# Shaping a minibinder for a Streptomyces arylamine N-acetyltransferase

The target is an arylamine N-acetyltransferase family protein from Streptomyces. Its site spans β-strands, helices and neighbouring loops, and the binder is a 63-residue miniprotein.

Target sequence: MLSASKTQQYLRRLGLPAPRAPSVAGLFALHRAHVEQVPYETLEIQLGRPTTVDPYESADRIMRGRGGYCYHLNGAFATLLTTLGYEVQWHVAGLQPDAGMPAGANGNHVALTVECEGRTWFADVGLADALHEPMPLREGTYQQGLMTFGLRPSAAEPGGWRFDHDPKDPSREWTS

Starting binder: LAEHIRAAIRGDASPDVVIGPELTPEQRAFLFRMASAVTRGDEDRIRELERRAPEVLPFIFRR

This is the structural model for those sequences.
């Protein structure tokens, strides 16, 4: 749990007022603000300036104007959401390589689901070029601006899900 | 596990995502410790954690 002071700092970093109770509108506002204001960045890591990915340290980094990769970003976001009273689940996930590589939730990514107003939402602020707002965790095709996304049951992870950019592109089909 | 996380840091993977099982608090803590070790380049810690990973995160290793 973040302290009240740190929660206010984080919300100020996102340009948001103090929230009330958890709501779908609040969740969408938090997600949008996070992806708009907090950069996906790996430069410090690549330059040998190591960080941890501890969610509380990641939140502190974000409050000071820095970003991170998926573990930093989703770890901090999940911690903020949990502190604000949202019901968050943390999932092992996998960013998928080119079509010739095995699909799976191999642990190179962490993804979030949020239970809010009787629905499960897929949330992910840790993608470099994708999800601007949460999506219902339900099979379908979804529009966010000019982007088309897909969500479907995963063949690689029984009981899991697959999130796609441009779901009609057959080059994105996975081999088993 | 560690090499998959290194690939993500390098930007070698697409943003398409397979969403797997929910992590227990113990599994989450382990996974974030592994990711921290990889992010810091702590090779001794990575080897230590890799030995335990199949027990803690069996769903990654049952492919």
């Amino acid at each position: 749990m973040l302290s009240a002071s740190k929660t206010q700092q984080y919300l100020r970093r996102l340009g948001l007022p103090a929230p009330r109770a958890p709501s779908v509108a609040g969740l969408f506002a938090l997600h949008r603000a996070h992806v708009e204001q907090v950069p996906y960045e790996t430069l410090e890591i690549q330059l040998g300036r190591p960080t941890t990915v501890d969610p509380y340290e990641s939140a502190d980094r974000i409050m000071r104007g820095r970003g991170g990769y998926c573990y930093h970003l989703n770890g901090a976001f999940a911690t903020l959401l949990t502190t604000l009273g949202y019901e968050v689940q943390w999932h092992v996930a996998g960013l998928q390589p080119d079509a010739g590589m095995p699909a799976g939730a191999n642990g190179n990514h962490v993804a979030l689901t949020v239970e809010c107003e009787g629905r499960t939402w897929f949330a992910d602020v840790g993608l470099a070029d994708a999800l601007h707002e949460p999506m219902p965790l339900r099979e379908g095709t979804y529009q966010q601006g000019l982007m088309t996304f897909g969500l479907r049951p995963s063949a690689a992870e029984p009981g899991g899900w697959r999130f796609d950019h441009d779901p009609k592109d057959p080059s994105r089909e996975w081999t088993s | 596990l560690a090499e998959h996380i290194r690939a993500a840091i390098r930007g070698d993977a697409s943003p398409d995502v397979v969403i797997g099982p929910e992590l227990t608090p113990e599994q989450r803590a382990f996974l974030f410790r592994m990711a921290s070790a990889v992010t810091r380049g702590d090779e001794d810690r990575i080897r230590e954690l890799e030995r335990r990973a199949p027990e803690v995160l069996p769903f990654i290793f049952r492919r």

All structures and outcomes here are computed predictions, not assay results. Each trial modifies the incumbent, the best design so far, and is compared with it. Replaced residues are the binder's; the residues they touch are the target's.

## p.Ser14Asp/p.Arg28Glu/p.Ser36Asn

What happens when Ser14, hydrogen-bonded to Gln96, Arg28, lying against Trp90, and Ser36, bonded to Val53's backbone, change together?

The variant scores far below the incumbent. Glu28 and Asn36 keep their partners, but Asp14 abandons Gln96 for His165. Losing that loop anchor may contribute.

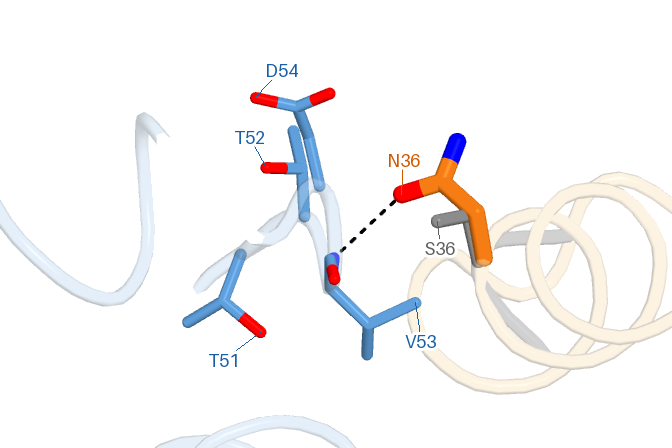
p.Ser36Asn beside target Thr52 and Val53, with the old side chain gray, the new one orange and the target's residues blue. These views use one predicted model apiece and draw its polar contacts as dashes; the text follows the consensus of the predictions, so the two can differ.

## p.Val17Leu/p.Phe32Tyr/p.Arg63Tyr

Val17 touches Leu127 and Phe163, Phe32 nestles among Val53, Tyr71, Trp90 and Val110, and Arg63 pairs with Glu157. How do these replacements fare?

They score far below the incumbent, with no reliable placement of the binder. Tyrosine's hydroxyl might suit Phe32's hydrophobic pocket poorly, but no contacts are available to check.

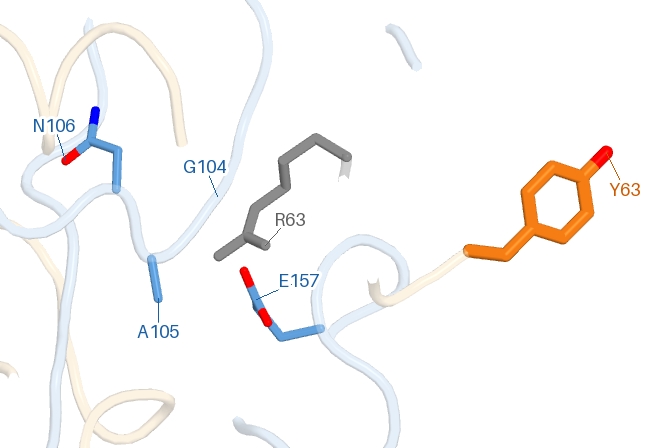
p.Arg63Tyr near target Asn106 and Glu157, with the variant superimposed on the earlier design's pose.

## p.Val17Leu/p.Phe32Ala/p.Arg63Lys

What if the same positions take leucine, alanine and lysine?

This combination scores below the incumbent. Leu17 reaches Leu95 and Phe122, and Lys63 keeps the salt bridge, but Ala32 only grazes Val53. The emptied pocket is the likeliest cost.

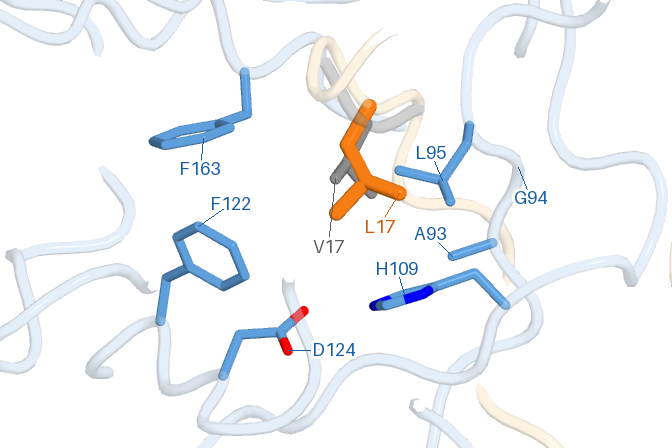
p.Val17Leu among target Leu95, His109, Phe122 and Phe163.

## p.Arg28Tyr/p.Thr39Val/p.Arg63Lys

Thr39, in the second helix, touches Ile45 and Val53 and hydrogen-bonds to Tyr69. What follows from replacing it along with Arg28, on Trp90, and Arg63, on Glu157?

The design scores below the incumbent. Tyr28 still meets Trp90, but Val39, lacking a hydroxyl, retains only Ile45, and Lys63 finds no lasting partner. Either lost polar contact could matter.

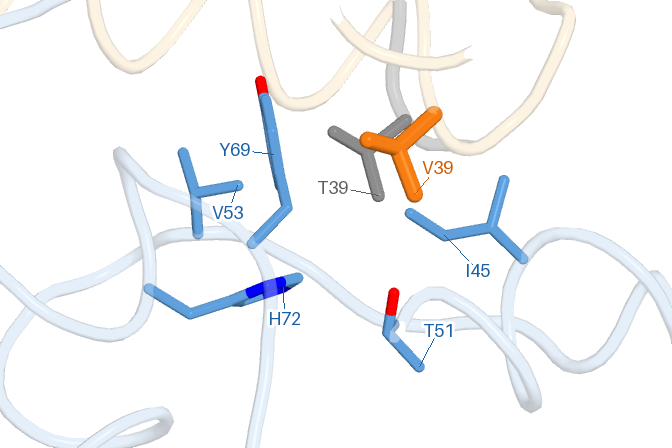
p.Thr39Val near target Ile45, Val53 and Tyr69.

## p.Arg28Gln/p.Thr39Glu/p.Arg40Ile

Arg40 rests on Pro50 and Thr51. What comes of changing it with Arg28 and Thr39, the partners of Trp90 and Tyr69?

The result scores below the incumbent. Gln28 stays on Trp90, Glu39 bonds to Thr51 and His72 instead of Tyr69, and Ile40 makes only faint contact. The new hydrogen bonds apparently fail to cover the losses.

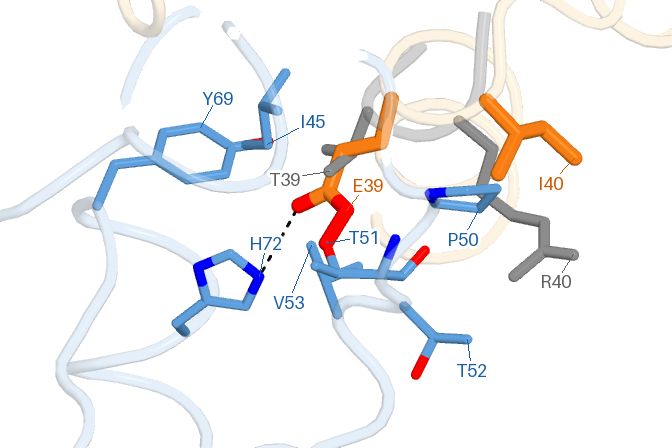
p.Thr39Glu/p.Arg40Ile near target Pro50, Thr51, Tyr69 and His72.

## p.Val17Leu/p.Gly20Lys/p.Arg40Leu

Gly20, in the binder's strand, makes backbone bonds to His91 and Val92. How does lysine do there, with leucines replacing Val17, on Phe163, and Arg40, on Pro50?

The trio scores far below the incumbent. Both leucines find packing and Lys20 gains a salt bridge to Glu157, yet the binder's Pro21 loses its backbone bond to Val92. A side chain at 20 may distort the strand pairing.

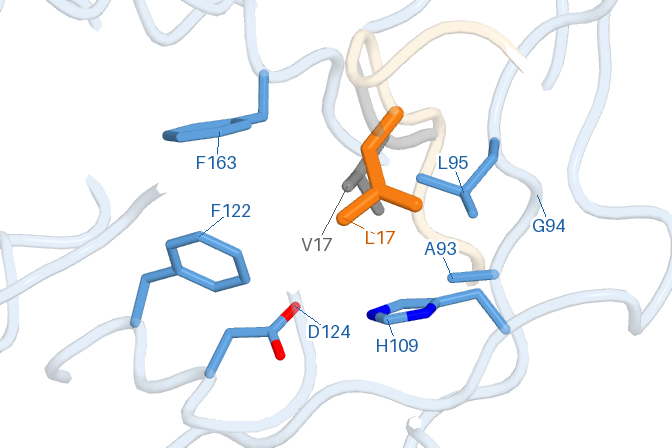
p.Val17Leu beside target Ala93, Leu95 and Phe163.

## p.Val18Trp/p.Ile19Ser/p.Glu22Gln

Val18 touches Gln96, Ala105 and Glu157; Ile19 sits among His91, Ala111, Phe122 and Trp161; Glu22 meets Gln89. What does replacing them do?

It leaves a design that scores below the incumbent. Trp18 reaches Ala103 and Arg162, Gln22 stays on Gln89, and Ser19 keeps only Trp161. Small, polar serine probably underfills the pocket.

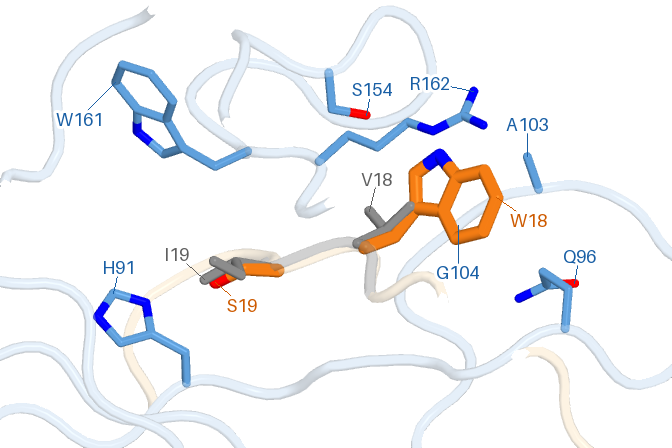
p.Val18Trp/p.Ile19Ser near target His91, Gln96, Trp161 and Arg162.

## p.Ser14Asn/p.Gly20Phe/p.Ser36Trp

Ser14, Gly20 and Ser36 bond to the backbones of Gln96, Val92 and Val53, respectively. How do larger residues perform?

They score far below the incumbent, and no dependable pose emerges. Crowding is plausible, though no single replacement can be blamed.

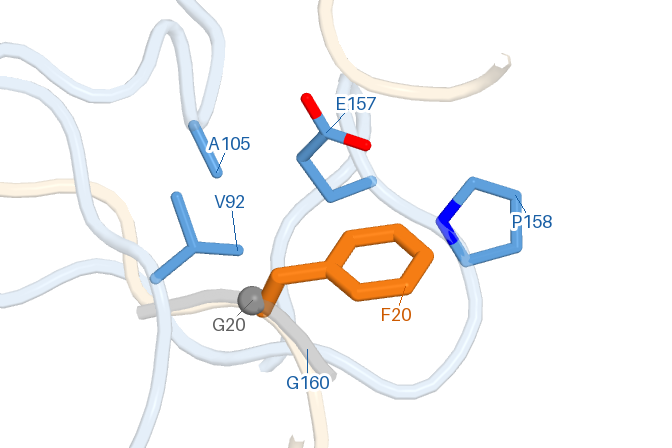
p.Gly20Phe near target Val92, Glu157 and Gly160.

## p.Ile19Ala

What happens when only Ile19, between Phe122 and Trp161, is shortened?

Alanine scores below the incumbent. The backbone bond to Trp161 survives, but the pocket packing disappears. This isolated replacement suggests that hydrophobic filling matters beyond strand pairing.

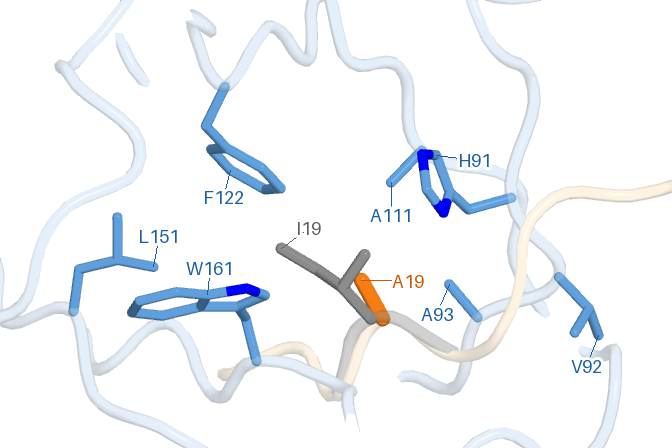
p.Ile19Ala among target His91, Ala111, Phe122 and Trp161.

## p.Gly20His/p.Pro21Leu/p.Thr39Phe

Gly20 and Pro21 pair with Val92, while Thr39 bonds to Tyr69. What is the effect of these bulkier side chains?

The variant scores far below the incumbent and cannot be placed with confidence. Every trial replacing Gly20 has fared this way in score, suggesting limited room, although other replacements always came along.

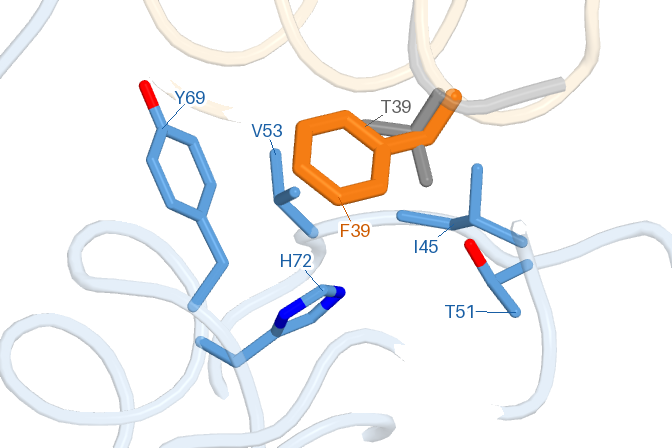
p.Thr39Phe near target Ile45, Val53 and Tyr69.

## p.Val17Trp/p.Leu23Met/p.Arg40Lys

Leu23 lies along Trp90, His91 and Val92. How does changing it work out, together with Val17, on Leu127 and Phe163, and Arg40, on Pro50 and Thr51?

The set scores below the incumbent. Met23 preserves its contacts, Lys40 shifts toward Thr52, and Trp17 adds Leu95, Phe122 and Asp124. However, the binder's Asp16 and Val18 stop packing against Gln96, so the large ring may displace its neighbours.

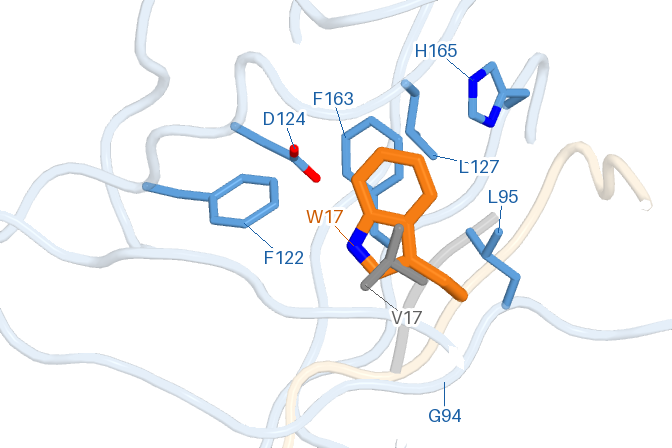
p.Val17Trp among target Leu95, Phe122, Leu127 and Phe163.

## p.Pro15Asp/p.Pro21Arg/p.Glu22Pro

Pro15 touches His165, Pro21 pairs with Val92, and Glu22 meets Gln89. What results from rearranging the strand's ends?

This design scores above the incumbent and succeeds it. Asp15 adds a hydrogen bond to Asp129's backbone, Arg21 retains the pairing, and Pro22 also touches His91. The new bond or a better-placed proline could help, but their effects cannot be separated.

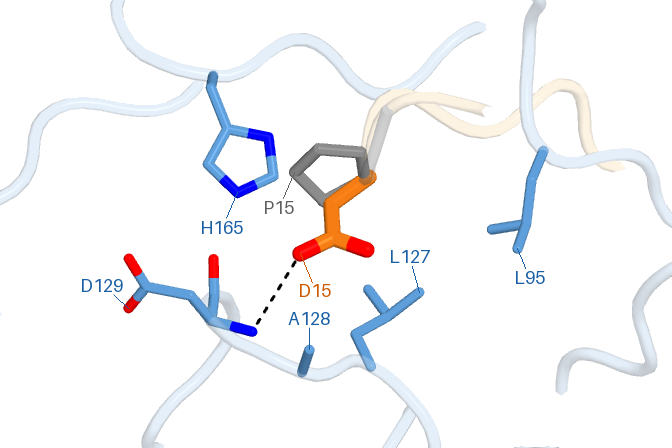
p.Pro15Asp near target Asp129 and His165.

## p.Ala13Val

Ala13, in the loop before the strand, touches Leu95. How does valine compare?

It scores above the incumbent and is carried forward. Val13 still meets Leu95, and the binder's Ser14 now touches Asp98. The branched side chain probably covers the leucine more fully.

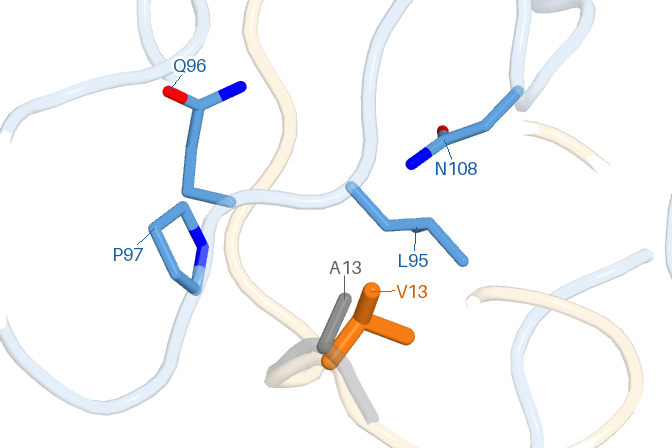
p.Ala13Val beside target Leu95 and Asn108.

## p.His4Tyr/p.Val18Ile/p.Ala53Leu

His4, in the first helix, bonds to Asn106; Val18 lies by Gln96 and Glu157; the binder's Ala53 has no regular partner. What do these replacements bring?

The variant scores about level with the incumbent, which stays. Tyr4 trades the hydrogen bond for packing on Pro102, Ile18 adds Ser154 and Arg162, and Leu53 remains clear of the target. Small contact losses along the binder's loop and strand may offset the gains.

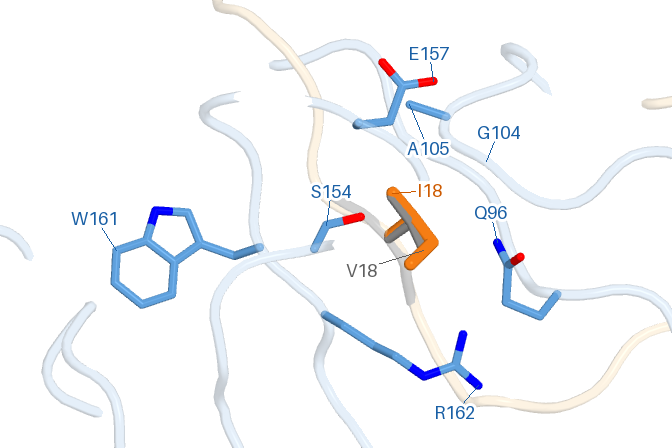
p.Val18Ile near target Ser154, Glu157 and Arg162.

## p.His4Tyr/p.Arg40Lys/p.Phe61Pro

What if His4, on Asn106, and Arg40, on Pro50 and Thr51, change alongside Phe61, which has no consistent contact?

The combination scores above the incumbent and takes its place. Lys40 keeps both partners, Tyr4 and Pro61 each meet Pro102 and Asn106, and Tyr4 also reaches Met101. Covering this target loop jointly may explain the gain, though no replacement is tested alone.

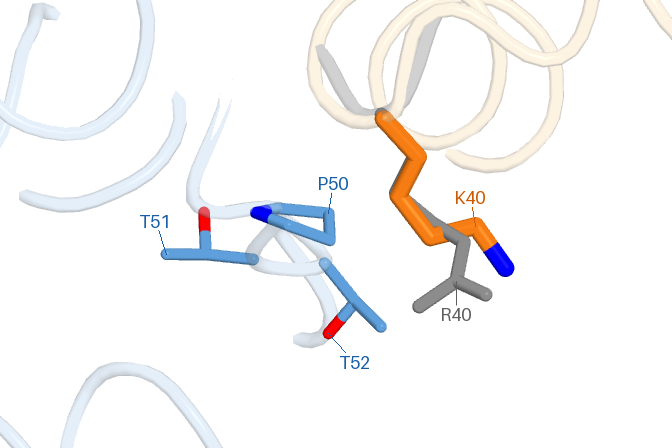
p.Arg40Lys beside target Pro50 and Thr51.

## p.Ser36Thr

Ser36 touches Thr52 and bonds to Val53's backbone. Does an extra methyl group matter?

Threonine scores about level with the incumbent, so serine stays. Both contacts persist, presumably because the hydroxyl does.

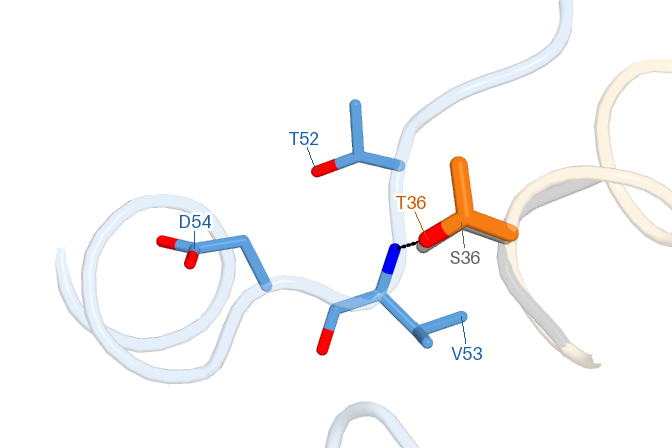
p.Ser36Thr beside target Thr52 and Val53.

## What this target wants

The best design carries p.His4Tyr/p.Ala13Val/p.Pro15Asp/p.Pro21Arg/p.Glu22Pro/p.Arg40Lys/p.Phe61Pro. It scores far above the start, with a confidently predicted interface.

Final binder: LAEYIRAAIRGDVSDDVVIGRPLTPEQRAFLFRMASAVTKGDEDRIRELERRAPEVLPFIPRR

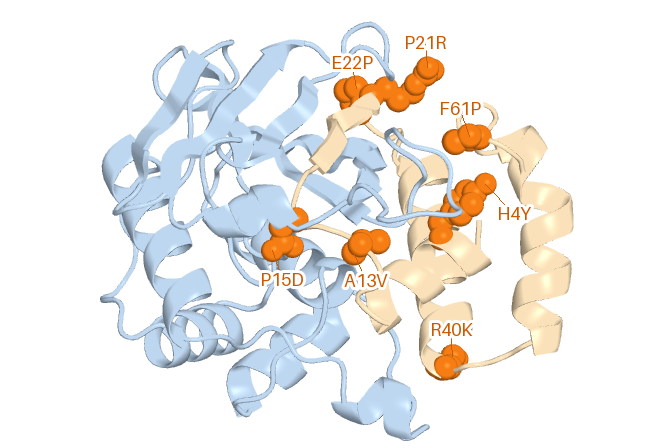
The final complex, with the target pale blue, the binder pale orange and side chains differing from the start as orange spheres.

The predictions favor a binder strand paired with the target's backbone at Val92, Gly94, Trp161 and Phe163. Along it, they favor compact Val17, pocket-filling Ile19 and glycine at 20. In the preceding loop, binder Val13 covers the target's Leu95, while Ser14 and Asp15 bond to the target's Gln96 and Asp129.

On the second helix, the models prefer Phe32 in the pocket lined by the target's Tyr71 and Trp90, a small hydroxyl-bearing residue at 36, and Thr39 bonded to the target's Tyr69. Binder Tyr4 and Pro61 together supply rings against the target loop around Pro102.

The predictions argue against shrinking Ile19 and, less directly because replacements came in groups, against altering Ser14, Phe32 or Thr39, enlarging Val17, or adding a side chain at 20. Extra contacts alone do not ensure stronger predicted binding, especially when existing ones are lost.